Editing a nanobody against a YCII-related domain-containing protein

Target, a YCII-related domain-containing protein: MEKWVYAMFIEKTKTYNRLTKAEVEKHVAHLRKLDEAGKLDFCGVFKGYPGVAGMLLLKTDSYEEAEELCKQEPLVIGGYAKYKLKALRVADKENNYLFGN

Starting nanobody, numbered sequentially along the chain: QVQLVESGGGSVQAGGSLRLSCAASGSTSSIFIMAWFRQAPGKGREGVAVIGFDGEKLDAVKGRFTISQDNAKNTLYLQMNSLKPEDTAMYYCAANTKPWAGLNLDAGRFDYYWGQGTQVTVSS

The two are predicted to dock like this:
């Protein structure tokens, strides 16, 4: 069975640098809700990736569901970020990193 | 635990130049933003220039001061040209380890790690 996750790249806008602690707290609350709903695999912050703050790996049943979650992201709603969403087919030891057969 | 040590301060006549350095040590891989702030007697700390690890910069002294960094040496620089008496201040190196912090010139916005400062004195 194919396993998919959806990589949300969080890109900085011109207003990203105006981000306050309060806005970050809204973002974290959103992440907790995604995690509690089983929709978040993990997330992280890039260091040195030009214009890209971080990434979420979303566990949803479809690309369309993942994109609806991206639109609900407080950083996106507040105009501090925009996003690019990419479907990522899981490669791990369970499928031999997609090698064979 | 980040430690910051400034150097390169001193006295110079107006129109002169100085280059400040800041050596970072400790948990330097956790640093996302480095900055120079300055404080004149009786005033608050004001932002001079800020640089992100992605190379994005903000500066308050356009055309005269240039912030740069050498990530391989964990060193931050401030090249100060065309110095004026109003640039006289204690200059502080600062680092922010919060991954979500944006670049800004406001010393109070986030918890920075601070160096002890290096004095710059510009005589007329």
């Amino acid at each position: 069975m194919e396993k998919w996750v959806y990589a949300m790249f969080i890109e900085k806008t011109k207003t990203y640098n105006r981000l306050t602690k309060a806005e970050v707290e809204k973002h974290v609350a959103h992440l907790r809700k995604l995690d509690e709903a089983g929709k978040l695999d993990f997330c992280g912050v890039f260091k040195g990736y030009p214009g890209v703050a971080g990434m979420l790996l979303l566990k949803t049943d479809s690309y369309e569901e993942a994109e609806e979650l991206c639109k609900q992201e407080p950083l996106v709603i507040g105009g501090y970020a925009k996003y690019k969403l990419k479907a990522l087919r899981v490669a791990d030891k369970e499928n031999n990193y997609l090698f064979g057969n | 635990q980040v430690q910051l040590v400034e150097s390169g301060g001193g006295s110079v006549q107006a129109g002169g130049s100085l280059r400040l350095s800041c050596a970072a040590s400790g948990s330097t891989s956790s640093i996302f933003i480095m900055a120079w702030f300055r404080q004149a007697p009786g005033k608050g700390r004001e932002g001079v220039a800020v640089i992100g690890f992605d190379g994005e910069k903000l500066d308050a002294v356009k055309g005269r001061f240039t912030i740069s960094q050498d990530n391989a040496k964990n060193t931050l620089y401030l090249q100060m040209n065309s110095l004026k008496p109003e640039d006289t201040a204690m200059y502080y190196c600062a680092a922010n380890t919060k991954p979500w912090a944006g670049l800004n010139l406001d010393a109070g916005r986030f918890d920075y790690y601070w160096g002890q400062g290096t004095q710059v004195t510009v005589s007329s």

Every structure and outcome here came from a computed view of the interface, and none was measured in a lab.

1. With arginine in place of Phe32 in CDR1, the nanobody was predicted to associate less readily than the template (the best design so far, here the starting one). The ring had rested against the target's Val45 and Lys47, whereas the mutant could not be placed reliably. A positive charge probably suited neither neighbour.

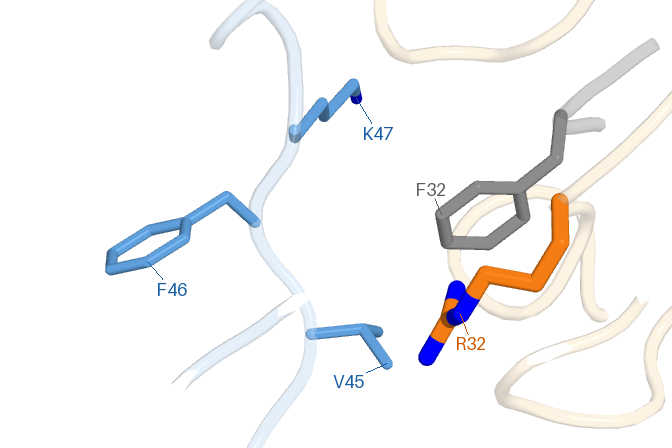
Arginine in place of Phe32 near target Val45, Phe46 and Lys47, with the old side chain gray, the new one orange and the target blue. In every panel, a dashed line is a polar contact in that particular model; some don't hold up in repeat predictions, and the text doesn't count them.

2. For asparagine in place of Gly102 in CDR3, the predicted change in binding was a decrease. Glycine had only grazed the target's Tyr16 and Asn17, and the mutant's position was uncertain. The loop may have needed glycine's small size or backbone freedom.

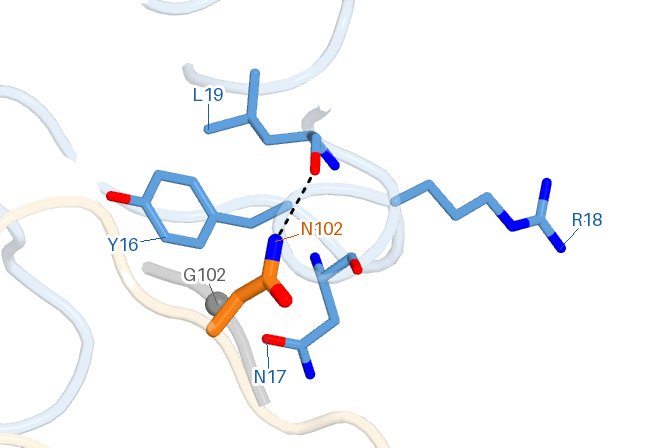
Asparagine in place of Gly102, near target Tyr16, Asn17, Arg18 and Leu19.

3. With leucine in place of Lys98 in CDR3, predicted binding rose sharply. Lysine had made no lasting contact, but leucine packed against the target's helical Lys21 and Val24, plausibly covering nonpolar surface while removing a like charge. The pose shifted: CDR1 lost its contacts with target Lys47, while CDR2 gained a contact with Val45 and hydrogen bonds to the Gly48 and Gly51 backbone. This mutant became the template.

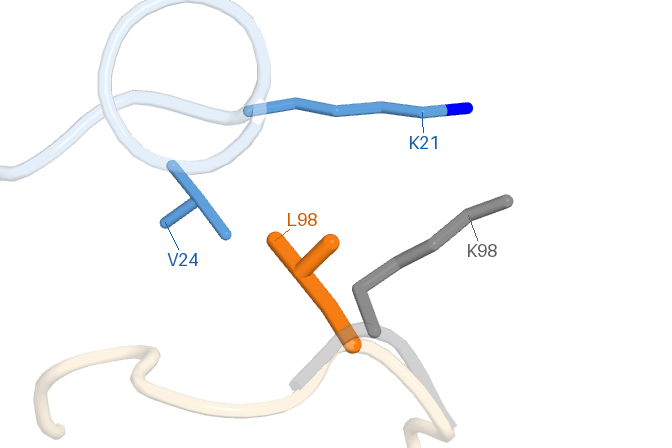
Leucine in place of Lys98 near target Lys21 and Val24, with the old binder laid onto the new pose.

4. Once arginine stood in place of Phe53 in CDR2, the modelled interaction was weakened. Phenylalanine had lain against the target's Val45, Phe46 and Lys47. Arginine lost that packing and merely took over binder Asp54's backbone hydrogen bond to target Gly48, suggesting that this stretch of loop preferred a hydrophobic partner.

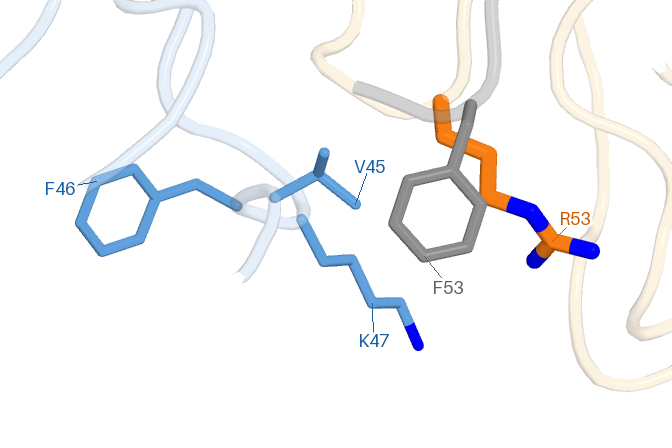
Arginine in place of Phe53, near target Val45, Phe46 and Lys47.

5. As far as predicted binding went, serine in place of Asn104 in CDR3 was beneficial. Asparagine had brushed target Asn17 and serine made no stable contact, so the gain was probably indirect. Binder Asp54 added a backbone hydrogen bond to target Tyr49 and packing against Pro50, and framework Asn71 met target Lys47, although binder Glu56 lost its bond to Gly51. Ser104 joined Leu98 in the template.

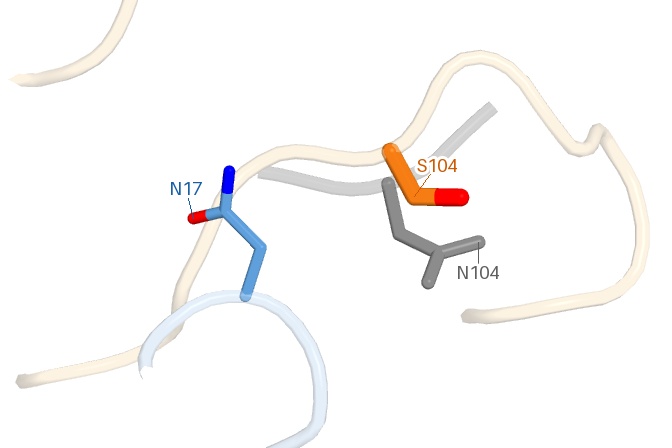
Serine in place of Asn104, near target Asn17.

6. The mutant with aspartate in place of Leu98 was predicted to bind far less tightly than the template. Packing against target Lys21 and Val24 dwindled to a glancing touch on Val24, and no salt bridge to Lys21 formed. Since lysine had also fared poorly here, the position seemed to need nonpolar bulk more than either charge.

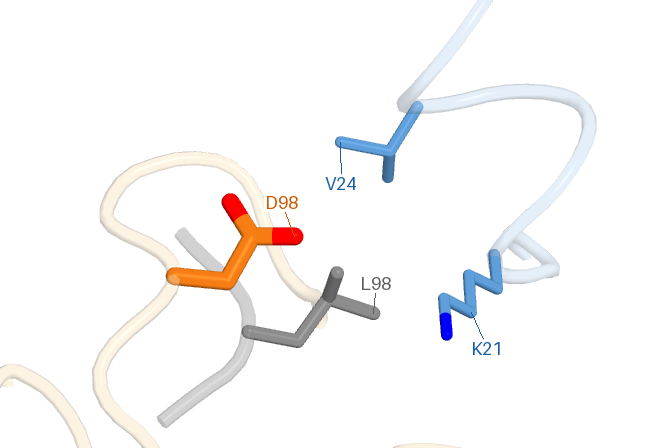
Aspartate in place of Leu98, near target Lys21 and Val24.

7. With glycine in place of Arg109 in CDR3, the nanobody was expected to associate less readily than the template. Arginine had hydrogen-bonded to the backbone of target Asn17 and Leu19 and leaned on Arg18. Its long side chain can donate hydrogen bonds to several carbonyls at once, whereas glycine, with no side chain, kept none of these contacts.

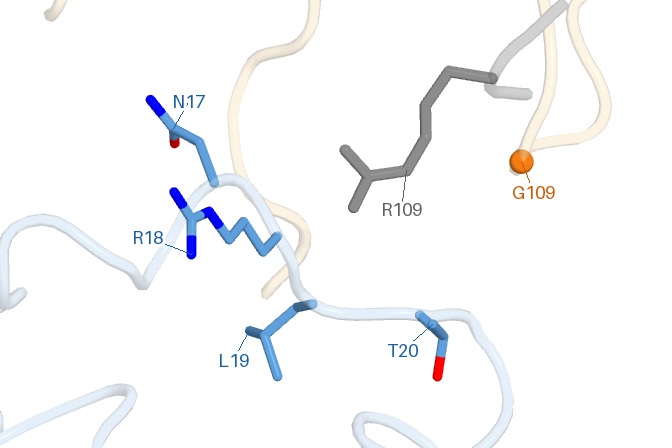
Glycine in place of Arg109, near target Asn17, Arg18, Leu19 and Thr20.

8. For leucine in place of Asp54 in CDR2, the computed change in binding was a large decrease. Aspartate had formed a salt bridge with target Lys12, made backbone-to-backbone hydrogen bonds with Gly48 and Tyr49, packed against Pro50 and bonded to the Gly51 backbone. The mutant had no dependable pose, probably because leucine, though similar in shape, could offer neither charge nor side-chain hydrogen bonds.

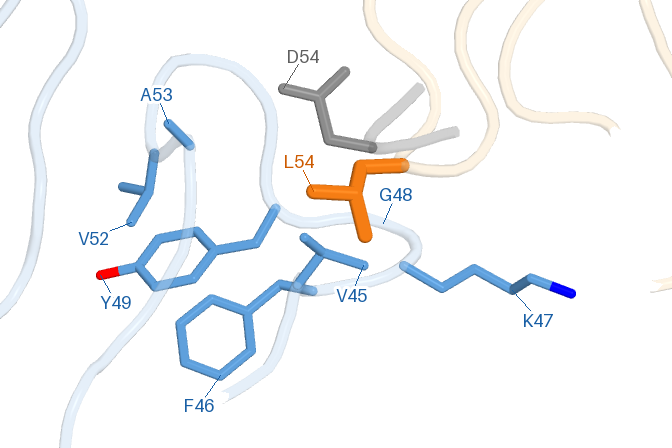
Leucine in place of Asp54, laid onto the earlier design's pose beside the target's Val45 to Tyr49, Val52 and Ala53.

9. With glutamate in place of Asp54, predicted binding fell. The salt bridge to target Lys12 and the backbone bond to Gly48 survived, but this residue's contacts with Tyr49, Pro50 and Gly51 did not. Charge alone was apparently insufficient, and one extra methylene seemed to spoil the fit against the loop.

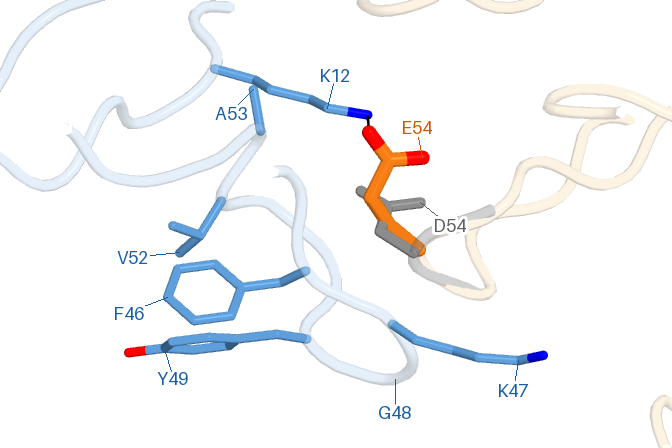
Glutamate in place of Asp54, near target Lys12, Phe46, Gly48 and Tyr49.

10. Once alanine stood in place of Pro99 in CDR3, the modelled interaction was largely preserved. Proline had only skimmed target Val24, and alanine skimmed Val45 instead. The proline ring seemed to contribute little, but with no clear gain the template kept it.

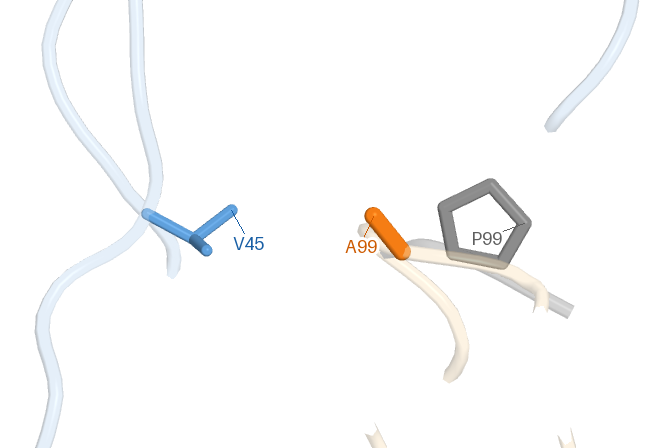
Alanine in place of Pro99, near target Val45.

11. For predicted binding, asparagine in place of Asp54 was detrimental. The amide matched aspartate's size, and the backbone bonds to target Gly48 and Tyr49 remained, but the Lys12 salt bridge and this residue's contacts with Pro50 and Gly51 vanished. Read alongside glutamate, this suggested that length and charge both mattered.

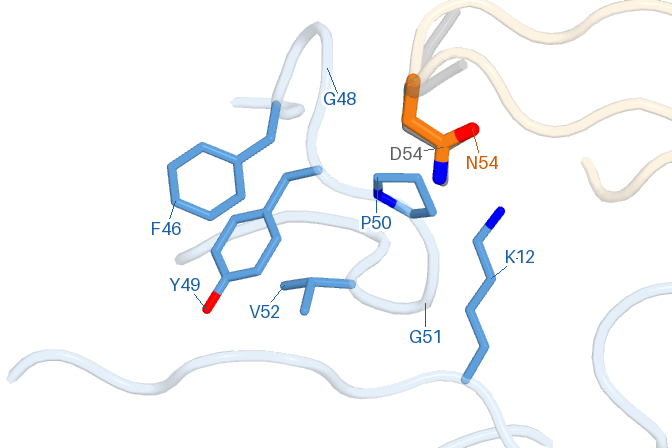
Asparagine in place of Asp54, near target Lys12 and Gly48 to Gly51.

12. The mutant with leucine in place of Glu56 in CDR2 was predicted to bind about as tightly as the template. It traded a salt bridge with target Lys12 for packing against Pro50. With binder Asp54 already pairing with that lysine, the second acid may have been dispensable. The template stayed unchanged.

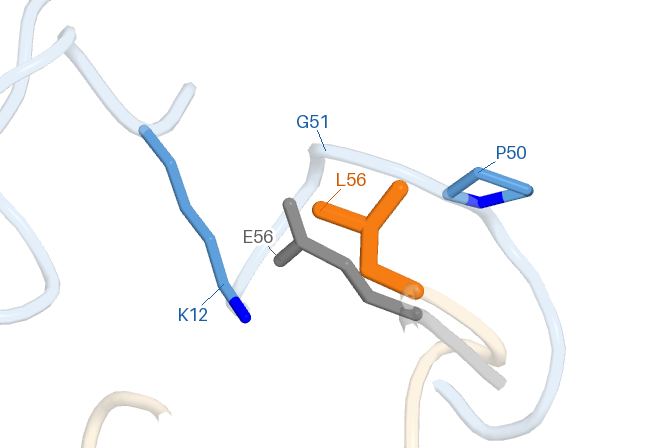
Leucine in place of Glu56, near target Lys12, Pro50 and Gly51.

13. With methionine in place of Arg109, the nanobody was predicted to associate less readily than the template. Methionine made only faint contact with target Leu19 and Thr20, and its side chain could not donate arginine's hydrogen bonds to the Asn17 and Leu19 backbone. Together with glycine, it implied that a long chain needed the polar tip as well.

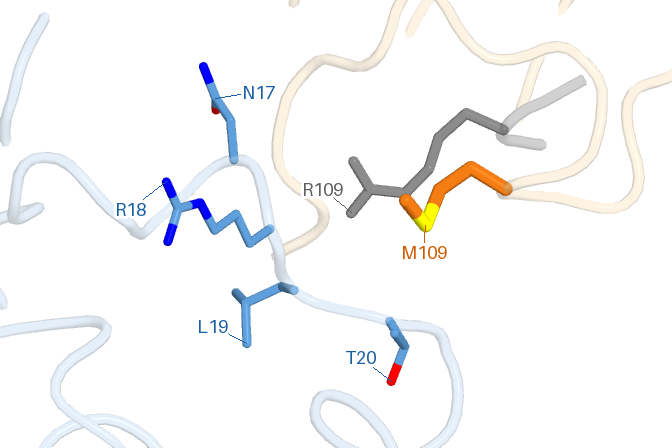
Methionine in place of Arg109, near target Asn17, Arg18, Leu19 and Thr20.

14. For serine in place of Asp54, the expected change in binding was a steep decrease. The salt bridge and hydrogen bonds gave way to loose contacts with target Lys12, Phe46 and Gly48 to Pro50. Binder Glu56 picked up contacts nearby, but a short, neutral hydroxyl seemed a poor substitute for the carboxylate.

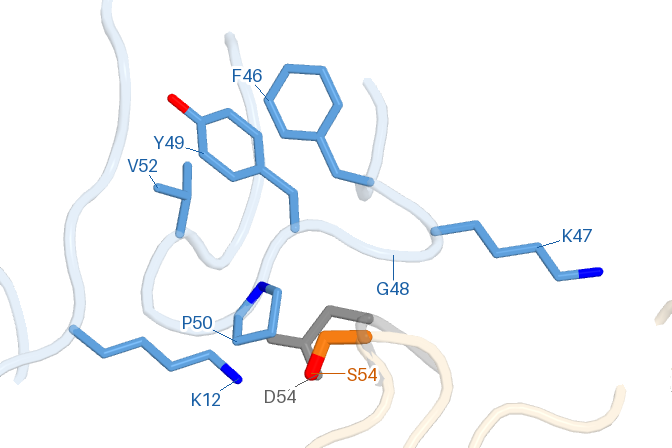
Serine in place of Asp54, near target Lys12, Phe46 and Gly48 to Pro50.

15. With glutamine in place of Asp54, predicted binding fell sharply. Glutamine hydrogen-bonded to target Lys12 and the backbone of Phe46, Gly48 and Ala53, yet lacked the salt bridge and the contacts with Tyr49 to Gly51. It altered both length and charge, perhaps combining the drawbacks of glutamate and asparagine despite its new bonds.

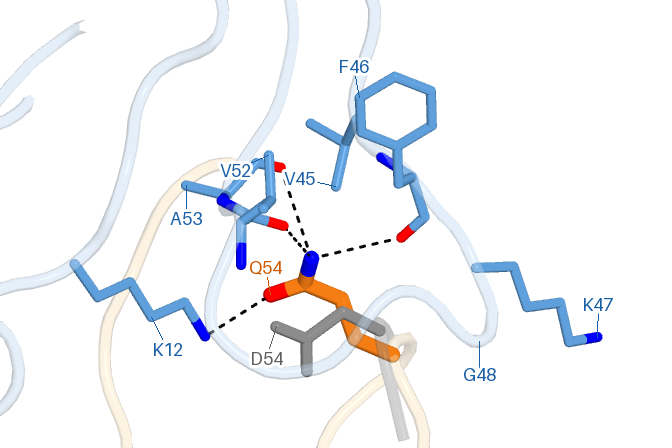
Glutamine in place of Asp54, near target Lys12, Phe46, Gly48 and Ala53.

16. Once isoleucine stood in place of Leu103 in CDR3, the computed interaction held at about the template's level. Both residues hydrogen-bonded to target Asn17 through their own backbone, which probably explained why side-chain branching mattered little. Leucine was retained.

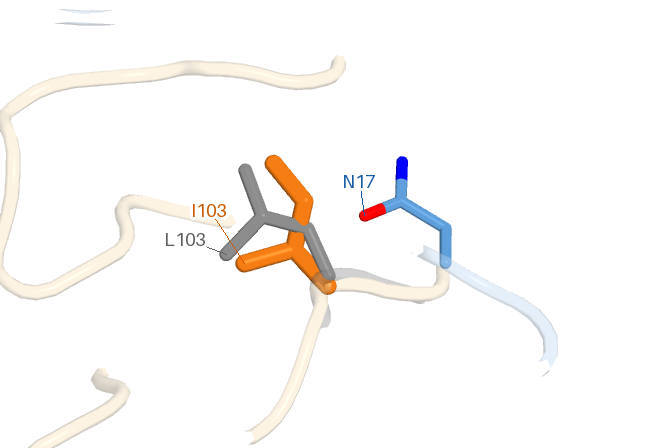
Isoleucine in place of Leu103, near target Asn17.

17. In terms of predicted binding, tyrosine in place of Leu98 was detrimental. Tyrosine still packed against target Lys21 and Val24 and added a hydrogen bond to Glu25, while binder Phe110 and Asp111 also engaged Lys21. These contacts did not explain the decline, though the larger ring may have fitted less comfortably than leucine.

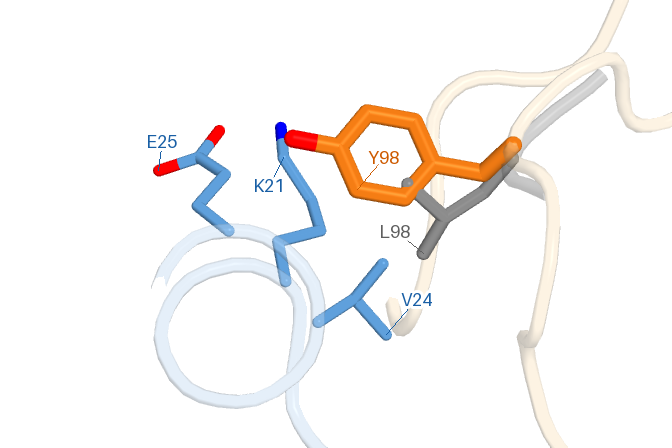
Tyrosine in place of Leu98, near target Lys21, Val24 and Glu25.

18. The mutant with phenylalanine in place of Trp100 in CDR3 was predicted to bind far less tightly than the template. Tryptophan had packed against target Val24, His27, Leu31, Val45, Ala53 and Gly54. Phenylalanine kept the backbone bond to Tyr16 and gained Val28, but lost Leu31, Ala53 and Gly54. One ring seemed too small to span the pocket between helix and strand.

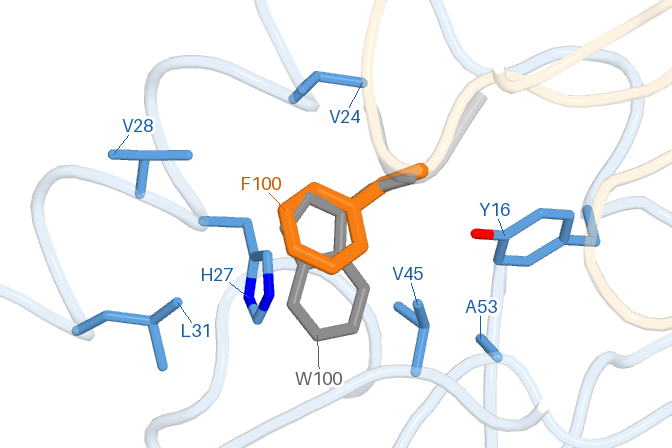
Phenylalanine in place of Trp100, near target Tyr16, Val24, His27, Val28, Leu31, Val45 and Ala53.

The best design carried Leu98 and Ser104, had a confidently modelled interface and was predicted to bind far better than the starting nanobody: QVQLVESGGGSVQAGGSLRLSCAASGSTSSIFIMAWFRQAPGKGREGVAVIGFDGEKLDAVKGRFTISQDNAKNTLYLQMNSLKPEDTAMYYCAANTLPWAGLSLDAGRFDYYWGQGTQVTVSS

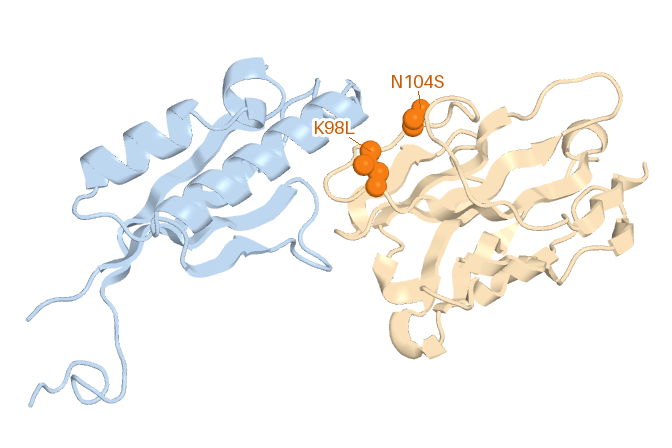
The whole final complex, with the target pale blue, the binder pale orange and the side chains that differ from the start as orange spheres.

For this target, the predictions favored an interface carried by CDR3 and CDR2. In CDR3, they favored the large ring system of Trp100 in the target's mostly hydrophobic pocket, a medium aliphatic side chain at 98 against target Lys21 and Val24, and the hydrogen-bond donors of Arg109 at the backbone of target Asn17 and Leu19. In CDR2, they favored hydrophobic Phe53 against target Val45 to Lys47 and, above all five alternatives tried, the short acid Asp54 between target Lys12 and the Gly48 to Gly51 loop. Serine was preferred to asparagine at binder position 104, while positions 56, 99 and 103 each tolerated the one substitution tested.

The predictions argued against charge or tyrosine at binder position 98, a smaller ring at 100, a longer or uncharged residue at 54, arginine at 53 and loss of the polar tip at 109. In the starting design, they also disfavored arginine at 32 and asparagine at 102.